# Mutations of a nanobody against a GIY-YIG nuclease family protein

Target, a GIY-YIG nuclease family protein from Flavobacteriales: MYYTYVLYSPSLNTFYKGSTNDLESRLYRHNHGYENFTKKGVPWELIWFTQKPTKSDAIKLEFKLKNLSHDRLKAFIIKFNSDINPNVNSTIFFMAVGSNLDEII

Starting nanobody, numbered sequentially along its chain: EVQLVESGGGLVQPGGSLRLSCAASDYTFSTYALGWYRQAPGKGREFVAAIDWNGNTLYADSVKGRFTISRDNSKNTVYLQMNSLRAEDTAVYYCAALNPRYLSKMYWGQGTQVTVSS

Modelled complex:
Amino acid sequence: MYYTYVLYSPSLNTFYKGSTNDLESRLYRHNHGYENFTKKGVPWELIWFTQKPTKSDAIKLEFKLKNLSHDRLKAFIIKFNSDINPNVNSTIFFMAVGSNLDEII
Amino acid sequence: EVQLVESGGGLVQPGGSLRLSCAASDYTFSTYALGWYRQAPGKGREFVAAIDWNGNTLYADSVKGRFTISRDNSKNTVYLQMNSLRAEDTAVYYCAALNPRYLSKMYWGQGTQVTVSS
């Protein structure tokens, strides 16, 4: 059982995309400084995930998500809202998807 | 489609207060997370405050203790009470609404100008 996931850091106002066979263990590692790419942005919130039958399928989706613009990533995670982490605070999700927006002018 | 209309912006001296209102046109208002973003000239849009359908709130660190978000479901309105205003609070304030279970995107108002100047 494999997962593709999206984390949000309120302090960095940015997303992290990954894949794993154990979401709980991976989120712990991100939030306790065991991952070099994410240790500056603690705490990280798991705002979206989906299950994939194989590691290869999870990595393919991860790669797709990493190539999306911020706006397209936000549209994607709103559109596929049935895979939103049910434990995420809805105000954190609101903050995440409203961030890093277009210039008004 | 949801329409959001902000009001209550204006010119105020440092240390002053303003209350922003955002009226929504949607009958299902009680099901939304609502909040406020702001954009100062030459800067990106930044999060200010949010309130969800259960009344849980979240504030940006820069406004904690000075700003209060609230909602009145009978009036389909979300409010931002802004106290102890500072020059750095000068921005266009945007109301926004989202329900990830029912909406395919975040909806935005047109914005209201807040200017804090002596």

All structures and binding effects described here come from computation, not from measurement.

## Trial 1: Tyr58, Glu96, Pro97 and Lys101

With tyrosine in place of Leu58, glutamate of Ala96, proline of Ala97 and lysine of Arg101, the nanobody is far inferior by the score to its starting form. No reliable binding pose emerges. Originally, Leu58 in CDR2 rests against target Thr91, Ile92 and Met95, and Ala96 in CDR3 against target Phe94. Burying a charge beside that ring could be costly.

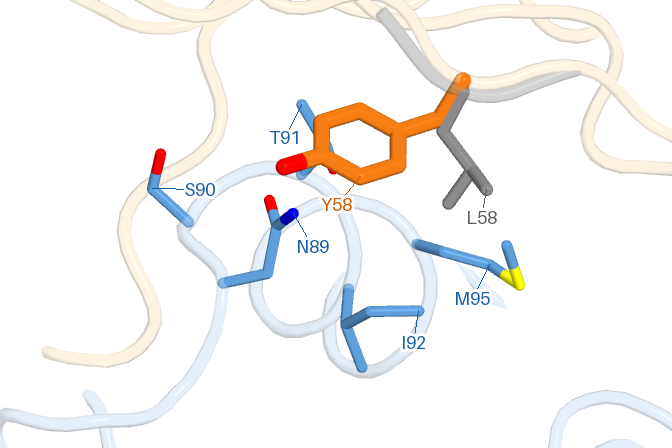
Tyrosine in place of Leu58, overlaid on the earlier pose near target Thr91, Ile92 and Met95, with the old side chain gray, the new orange and the target blue. Each close-up shows one of several predicted models, with close polar atoms joined by dashes; some don't hold up in repeat predictions, and the text doesn't count them.

## Trial 2: Met34 and Asn102

Methionine in place of Leu34 and asparagine in place of Tyr102 score far below the starting design, still the best so far. Leu34 in CDR1 only grazes target Phe94, and Tyr102 in CDR3 has no stable contact. These contacts do not explain why the placement becomes uncertain.

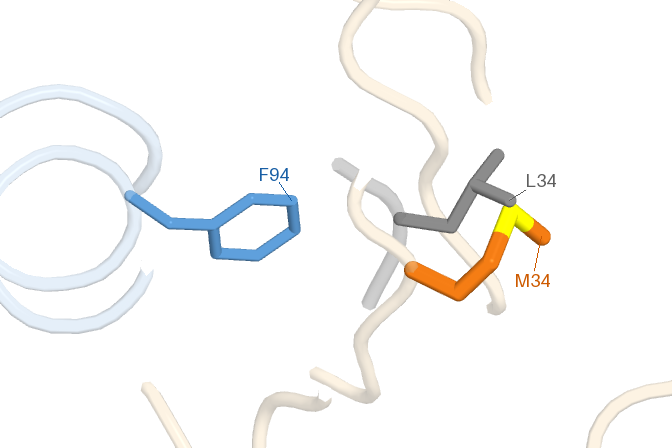
Methionine in place of Leu34, beside target Phe94.

## Trial 3: Tyr33, Asn34, Phe50 and Ala103

Tyrosine in place of Ala33, asparagine of Leu34, phenylalanine of Ala50 and alanine of Leu103 make a greatly inferior design by the score. Both original alanines lie against target Phe94, and Ala50 also meets target Thr91. Two added rings may overfill that space, though the model yields no dependable pose to check.

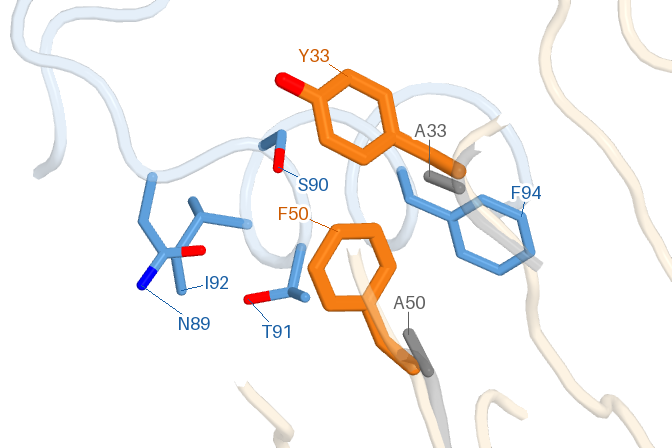
Phenylalanine in place of Ala50 and tyrosine of Ala33, overlaid on the earlier pose near target Thr91 and Phe94.

## Trial 4: Leu52 and Asp104

The score is far inferior with leucine in place of Asp52 and aspartate in place of Ser104. Asp52 in CDR2 hydrogen-bonds to target Ser90, which leucine's side chain cannot do, while Ser104 in CDR3 brushes the nonpolar target Ile78, a poor partner for a charge. Either mutation could unsettle the pose.

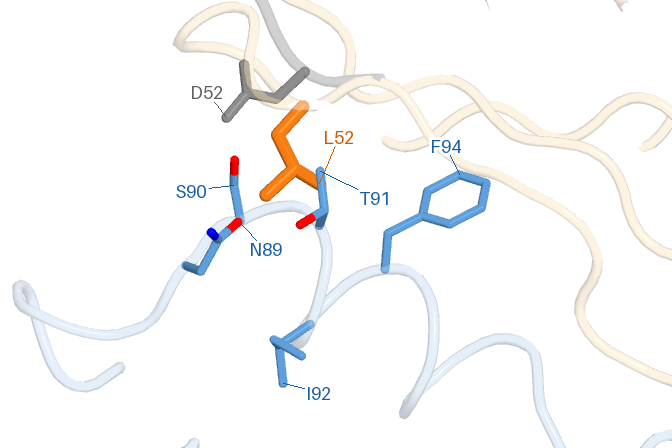
Leucine in place of Asp52, overlaid on the earlier pose near target Ser90 and Thr91.

## Trial 5: Ser33, Pro51, Leu56 and Gln101

This trial puts serine in place of Ala33, proline of Ile51, leucine of Asn56 and glutamine of Arg101, and is much inferior by the score. Of the original four, only Ala33 sits firmly on the target, at Phe94. The variant finds no clear position, perhaps because proline distorts the strand entering CDR2.

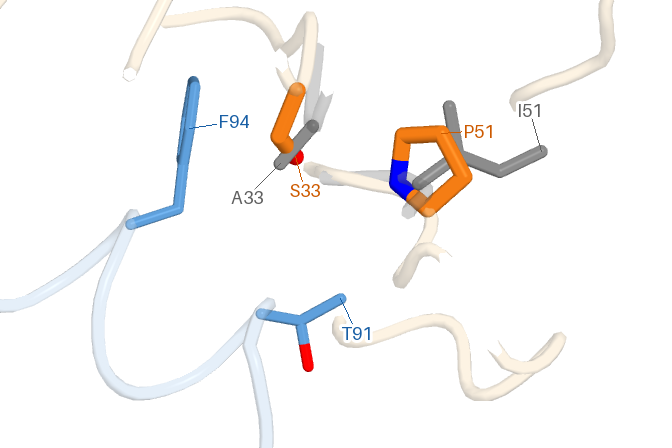
Serine in place of Ala33 and proline of Ile51, overlaid on the earlier pose near target Thr91 and Phe94.

## Trial 6: Val34, Ile35, His100 and Val104

Valine in place of Leu34, isoleucine of Gly35, histidine of Pro100 and valine of Ser104 leave the design far inferior by the score, its pose unresolved. Pro100 in CDR3 normally lies against target Ile84 and Phe93, its backbone hydrogen-bonded to target Asn81. Gly35 skims target Phe94, where a branched side chain may not fit.

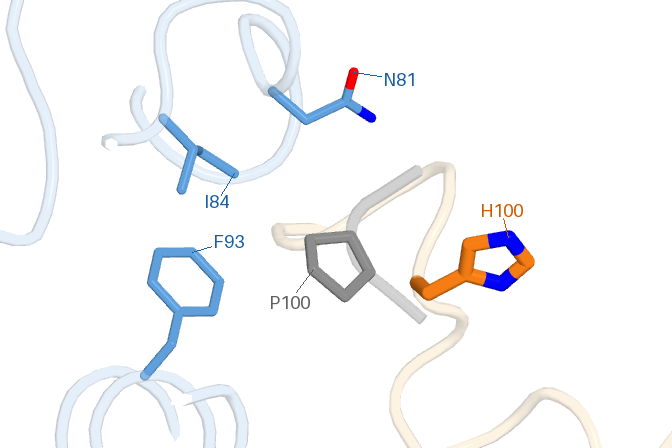
Histidine in place of Pro100, overlaid on the earlier pose near target Asn81, Ile84 and Phe93.

## Trial 7: Met33, Trp34, Leu52 and Gly104

By the score, methionine in place of Ala33, tryptophan of Leu34, leucine of Asp52 and glycine of Ser104 are markedly inferior. No trustworthy complex results. The mutations add bulk near target Phe94, which might crowd it, and again remove the carboxylate that bonds to target Ser90.

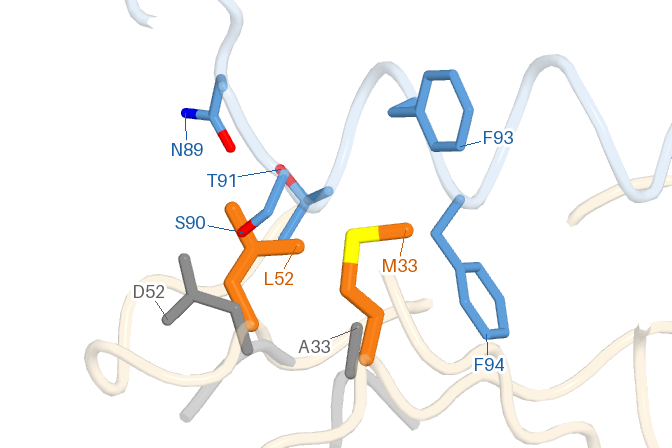
Leucine in place of Asp52 and methionine of Ala33, overlaid on the earlier pose near target Ser90, Thr91 and Phe94.

## Trial 8: Arg52 and Tyr100

Arginine in place of Asp52, with tyrosine in place of Pro100, is far inferior by the score. One reverses the charge beside target Ser90; the other puts a larger, less constrained residue beside target Ile84 and Phe93. With the pose uncertain, their effects cannot be separated.

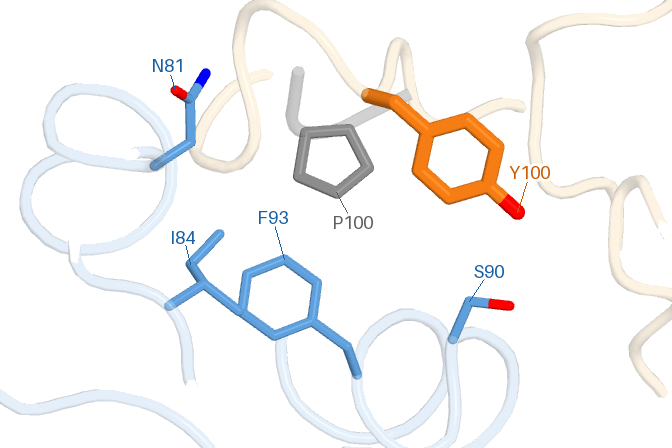
Tyrosine in place of Pro100, overlaid on the earlier pose near target Asn81, Ile84 and Phe93.

## Trial 9: Tyr56 and Ser98

Tyrosine in place of Asn56 and serine in place of Leu98 give a sharply inferior score and no credible pose. Asn56 hardly reaches target Thr91, but Leu98 in CDR3 nestles among target Ile78, Phe93 and Phe94. A small polar side chain probably leaves that hydrophobic patch poorly covered.

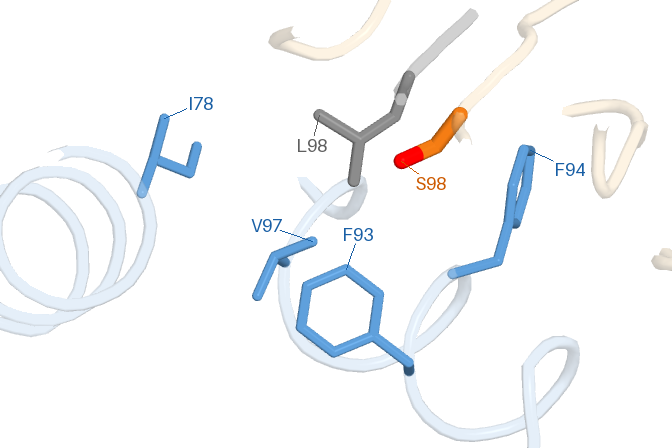
Serine in place of Leu98, near target Ile78, Phe93 and Phe94.

## Trial 10: Ala58, Val98, Pro103 and Ser106

With alanine in place of Leu58, valine of Leu98, proline of Leu103 and serine of Met106, the design is about level by the score, and the starting design remains the best so far.

The pose shifts. Ala58 gives up most of leucine's contact, and Ser106 trades target Phe94, Val97 and Gly98 for target Leu101. The binder's Asp52 and Trp53 lose their hold on target Ser90. However, Val98 retains target Phe93 and Phe94, while Pro103 settles against target Ile78, Asn81, Ile84 and Phe93. This new packing plausibly offsets the losses.

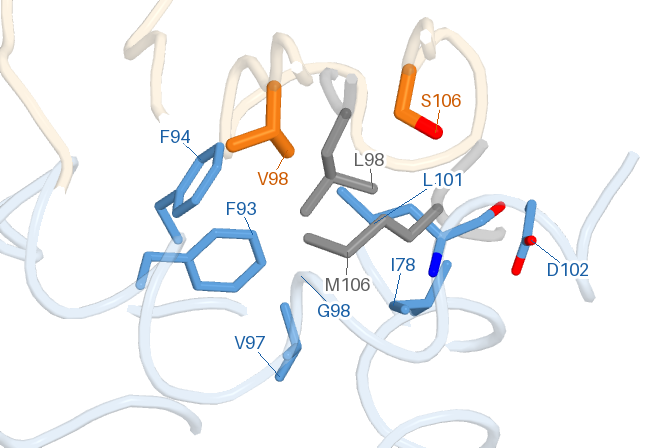
Valine in place of Leu98 and serine of Met106, near target Phe93, Phe94, Val97 and Leu101.

## Trial 11: Tyr58 and Ala104

Tyrosine in place of Leu58 and alanine in place of Ser104 prove far inferior by the score, with no settled pose. Ser104 has little contact to lose. Since alanine at 58 was tolerated in trial 10, excess bulk against target Thr91, Ile92 and Met95 seems likelier than lost leucine packing.

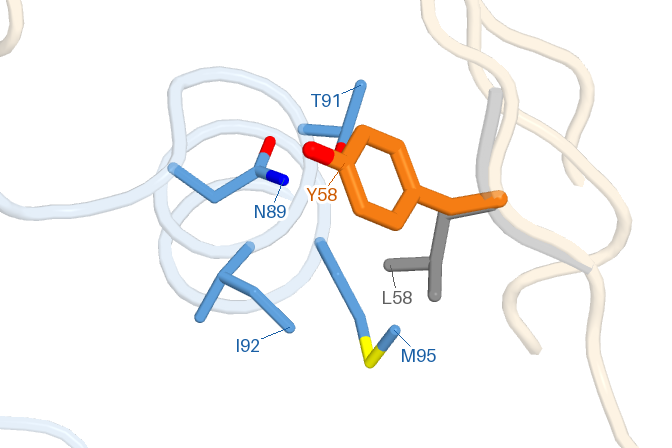
Tyrosine in place of Leu58, overlaid on the earlier pose near target Thr91, Ile92 and Met95.

## Trial 12: Thr52, Arg53, Leu100 and Ala101

A heavily inferior score follows from threonine in place of Asp52, arginine of Trp53, leucine of Pro100 and alanine of Arg101. The first two originally meet target Ser90, and the others target Asn81, Arg101 only faintly. Disturbing both loops together may be why the nanobody cannot be placed reliably.

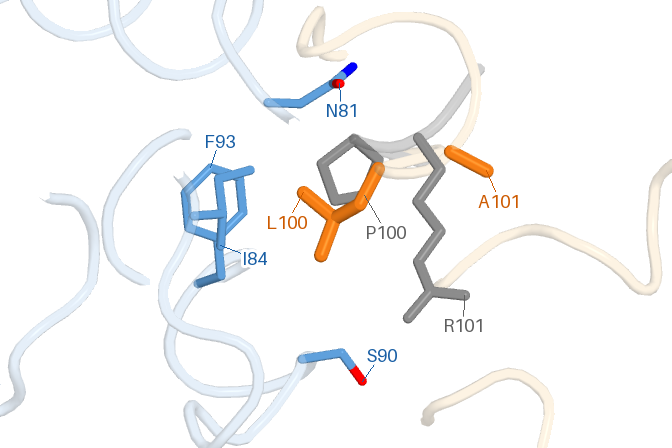
Leucine in place of Pro100 and alanine of Arg101, overlaid on the earlier pose near target Asn81, Ile84 and Phe93.

## Trial 13: Glu34 and Gly50

Glutamate in place of Leu34 and glycine in place of Ala50 are inferior by a wide margin on the score, and the pose is doubtful. Glycine removes the methyl group lying against target Thr91 and Phe94. Residue 34 usually points into a nanobody's core, where a charge could disrupt folding.

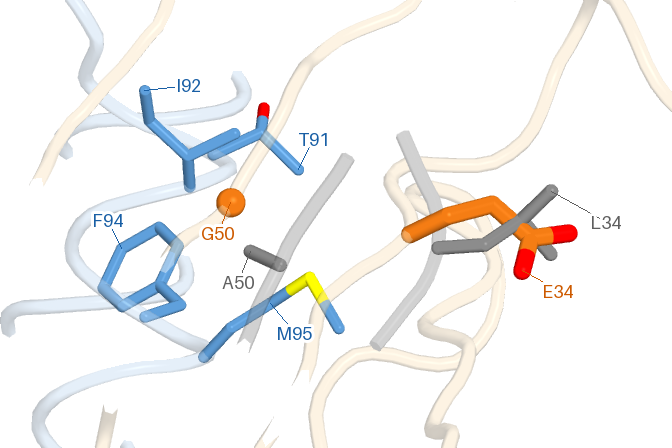
Glycine in place of Ala50 and glutamate of Leu34, near target Thr91 and Phe94.

## Trial 14: Leu35 and Gly104

With leucine in place of Gly35 and glycine in place of Ser104, the score is far inferior. Both original residues touch the target only lightly, and the variant has no convincing pose. As with isoleucine in trial 6, a bulky residue at 35 may take space that target Phe94 needs.

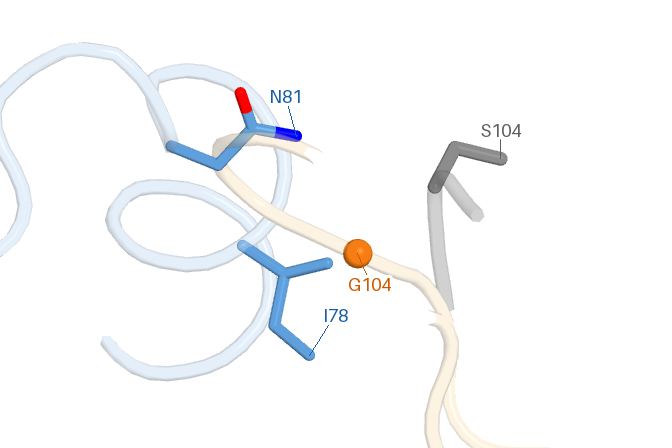
Glycine in place of Ser104, overlaid on the earlier pose near target Ile78 and Asn81.

## Trial 15: Tyr33, Arg35, Phe58 and Pro101

Tyrosine in place of Ala33, arginine of Gly35, phenylalanine of Leu58 and proline of Arg101 make the design vastly inferior by the score. Its placement is unreliable. Crowding is again a plausible cause, with two large side chains near target Phe94 and a ring facing target Ile92 and Met95.

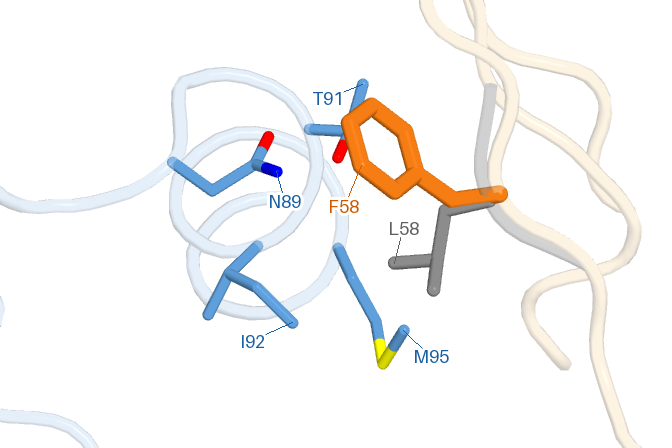
Phenylalanine in place of Leu58, overlaid on the earlier pose near target Thr91, Ile92 and Met95.

## Trial 16: Ser50, Arg100, Gly104 and Trp106

Serine in place of Ala50, arginine of Pro100, glycine of Ser104 and tryptophan of Met106 are superior by the score, and all four carry forward as the best design so far.

Trp106 in CDR3 keeps methionine's contacts with target Phe94, Val97 and Gly98, and its broad ring also reaches target Ile78 and Phe93. Ser50 preserves alanine's packing and adds a hydrogen bond to the backbone of target Thr91. Gly104 makes only glancing contact, and Arg100 keeps none of proline's.

In the framework, Arg45 and Phe47 gain backbone hydrogen bonds to target Asn100 and Ser99, respectively, while Tyr37 loses its bond to target Met95 and Trp108 leaves target Gly98. Asp52 also loses its bond to target Ser90, so that bond appears dispensable. Wider hydrophobic coverage and the new bonds may explain the gain, but no mutation is isolated.

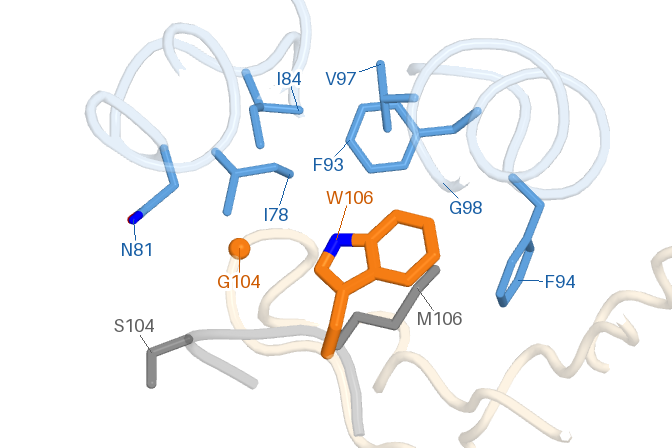
Tryptophan in place of Met106 and glycine of Ser104, with the old binder overlaid on the new pose near target Ile78, Phe93, Phe94 and Val97.

## Trial 17: Met34 and Asn102

Added to the best design so far, methionine in place of Leu34 and asparagine in place of Tyr102 give a superior score and are kept. Met34 grazes target Phe94 as leucine did, and Asn102 just reaches target Asn81, too little to explain the gain. The same pair was far inferior in trial 2, so its predicted effect depends on the surrounding sequence.

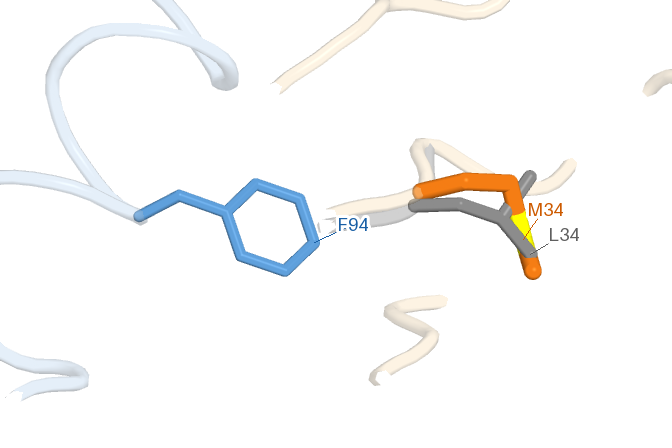
Methionine in place of Leu34, beside target Phe94.

## The final design and what the target wants

The overall best combines the mutations of trials 16 and 17: EVQLVESGGGLVQPGGSLRLSCAASDYTFSTYAMGWYRQAPGKGREFVASIDWNGNTLYADSVKGRFTISRDNSKNTVYLQMNSLRAEDTAVYYCAALNRRNLGKWYWGQGTQVTVSS

It is far superior to the start by the score, with moderate confidence in its predicted interface.

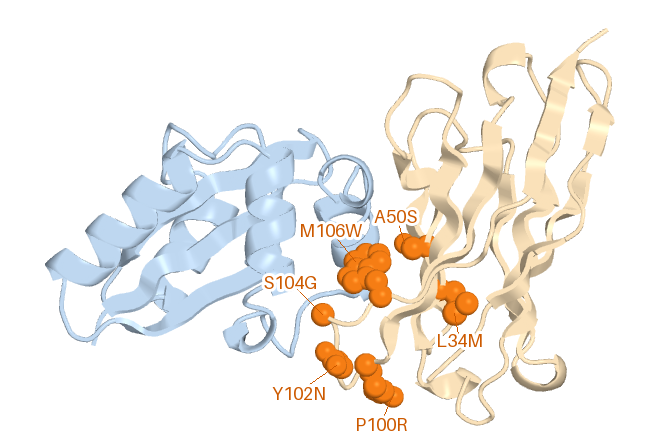
The final complex, with the target pale blue, the binder pale orange and the mutated side chains as orange spheres.

The predictions favor a hydrophobic cradle around the target's helical Phe93 and Phe94. Binder Tyr37, Phe47, Leu98 and Trp106 surround Phe94, with Trp106 extending to target Ile78 and Val97, and binder Leu103 covers target Ile84 and Phe93. Small residues suit binder positions 33, 35 and 50, with serine at 50 supplying a hydrogen bond, while an aliphatic residue suits 58.

Polar contacts complete the modelled interface. Binder Tyr37 bonds to the backbone of target Phe94, the backbones of binder Arg45 and Phe47 engage target Asn100 and Ser99, and Arg45 forms a salt bridge with target Asp102.

The predictions argue against bulk at binder positions 33, 35 and 50, rings at 58, a charge at 96 and a small polar residue at 98. Replacing Asp52 also accompanies only inferior scores. Each warning comes from combined mutations, so none is established for a single position.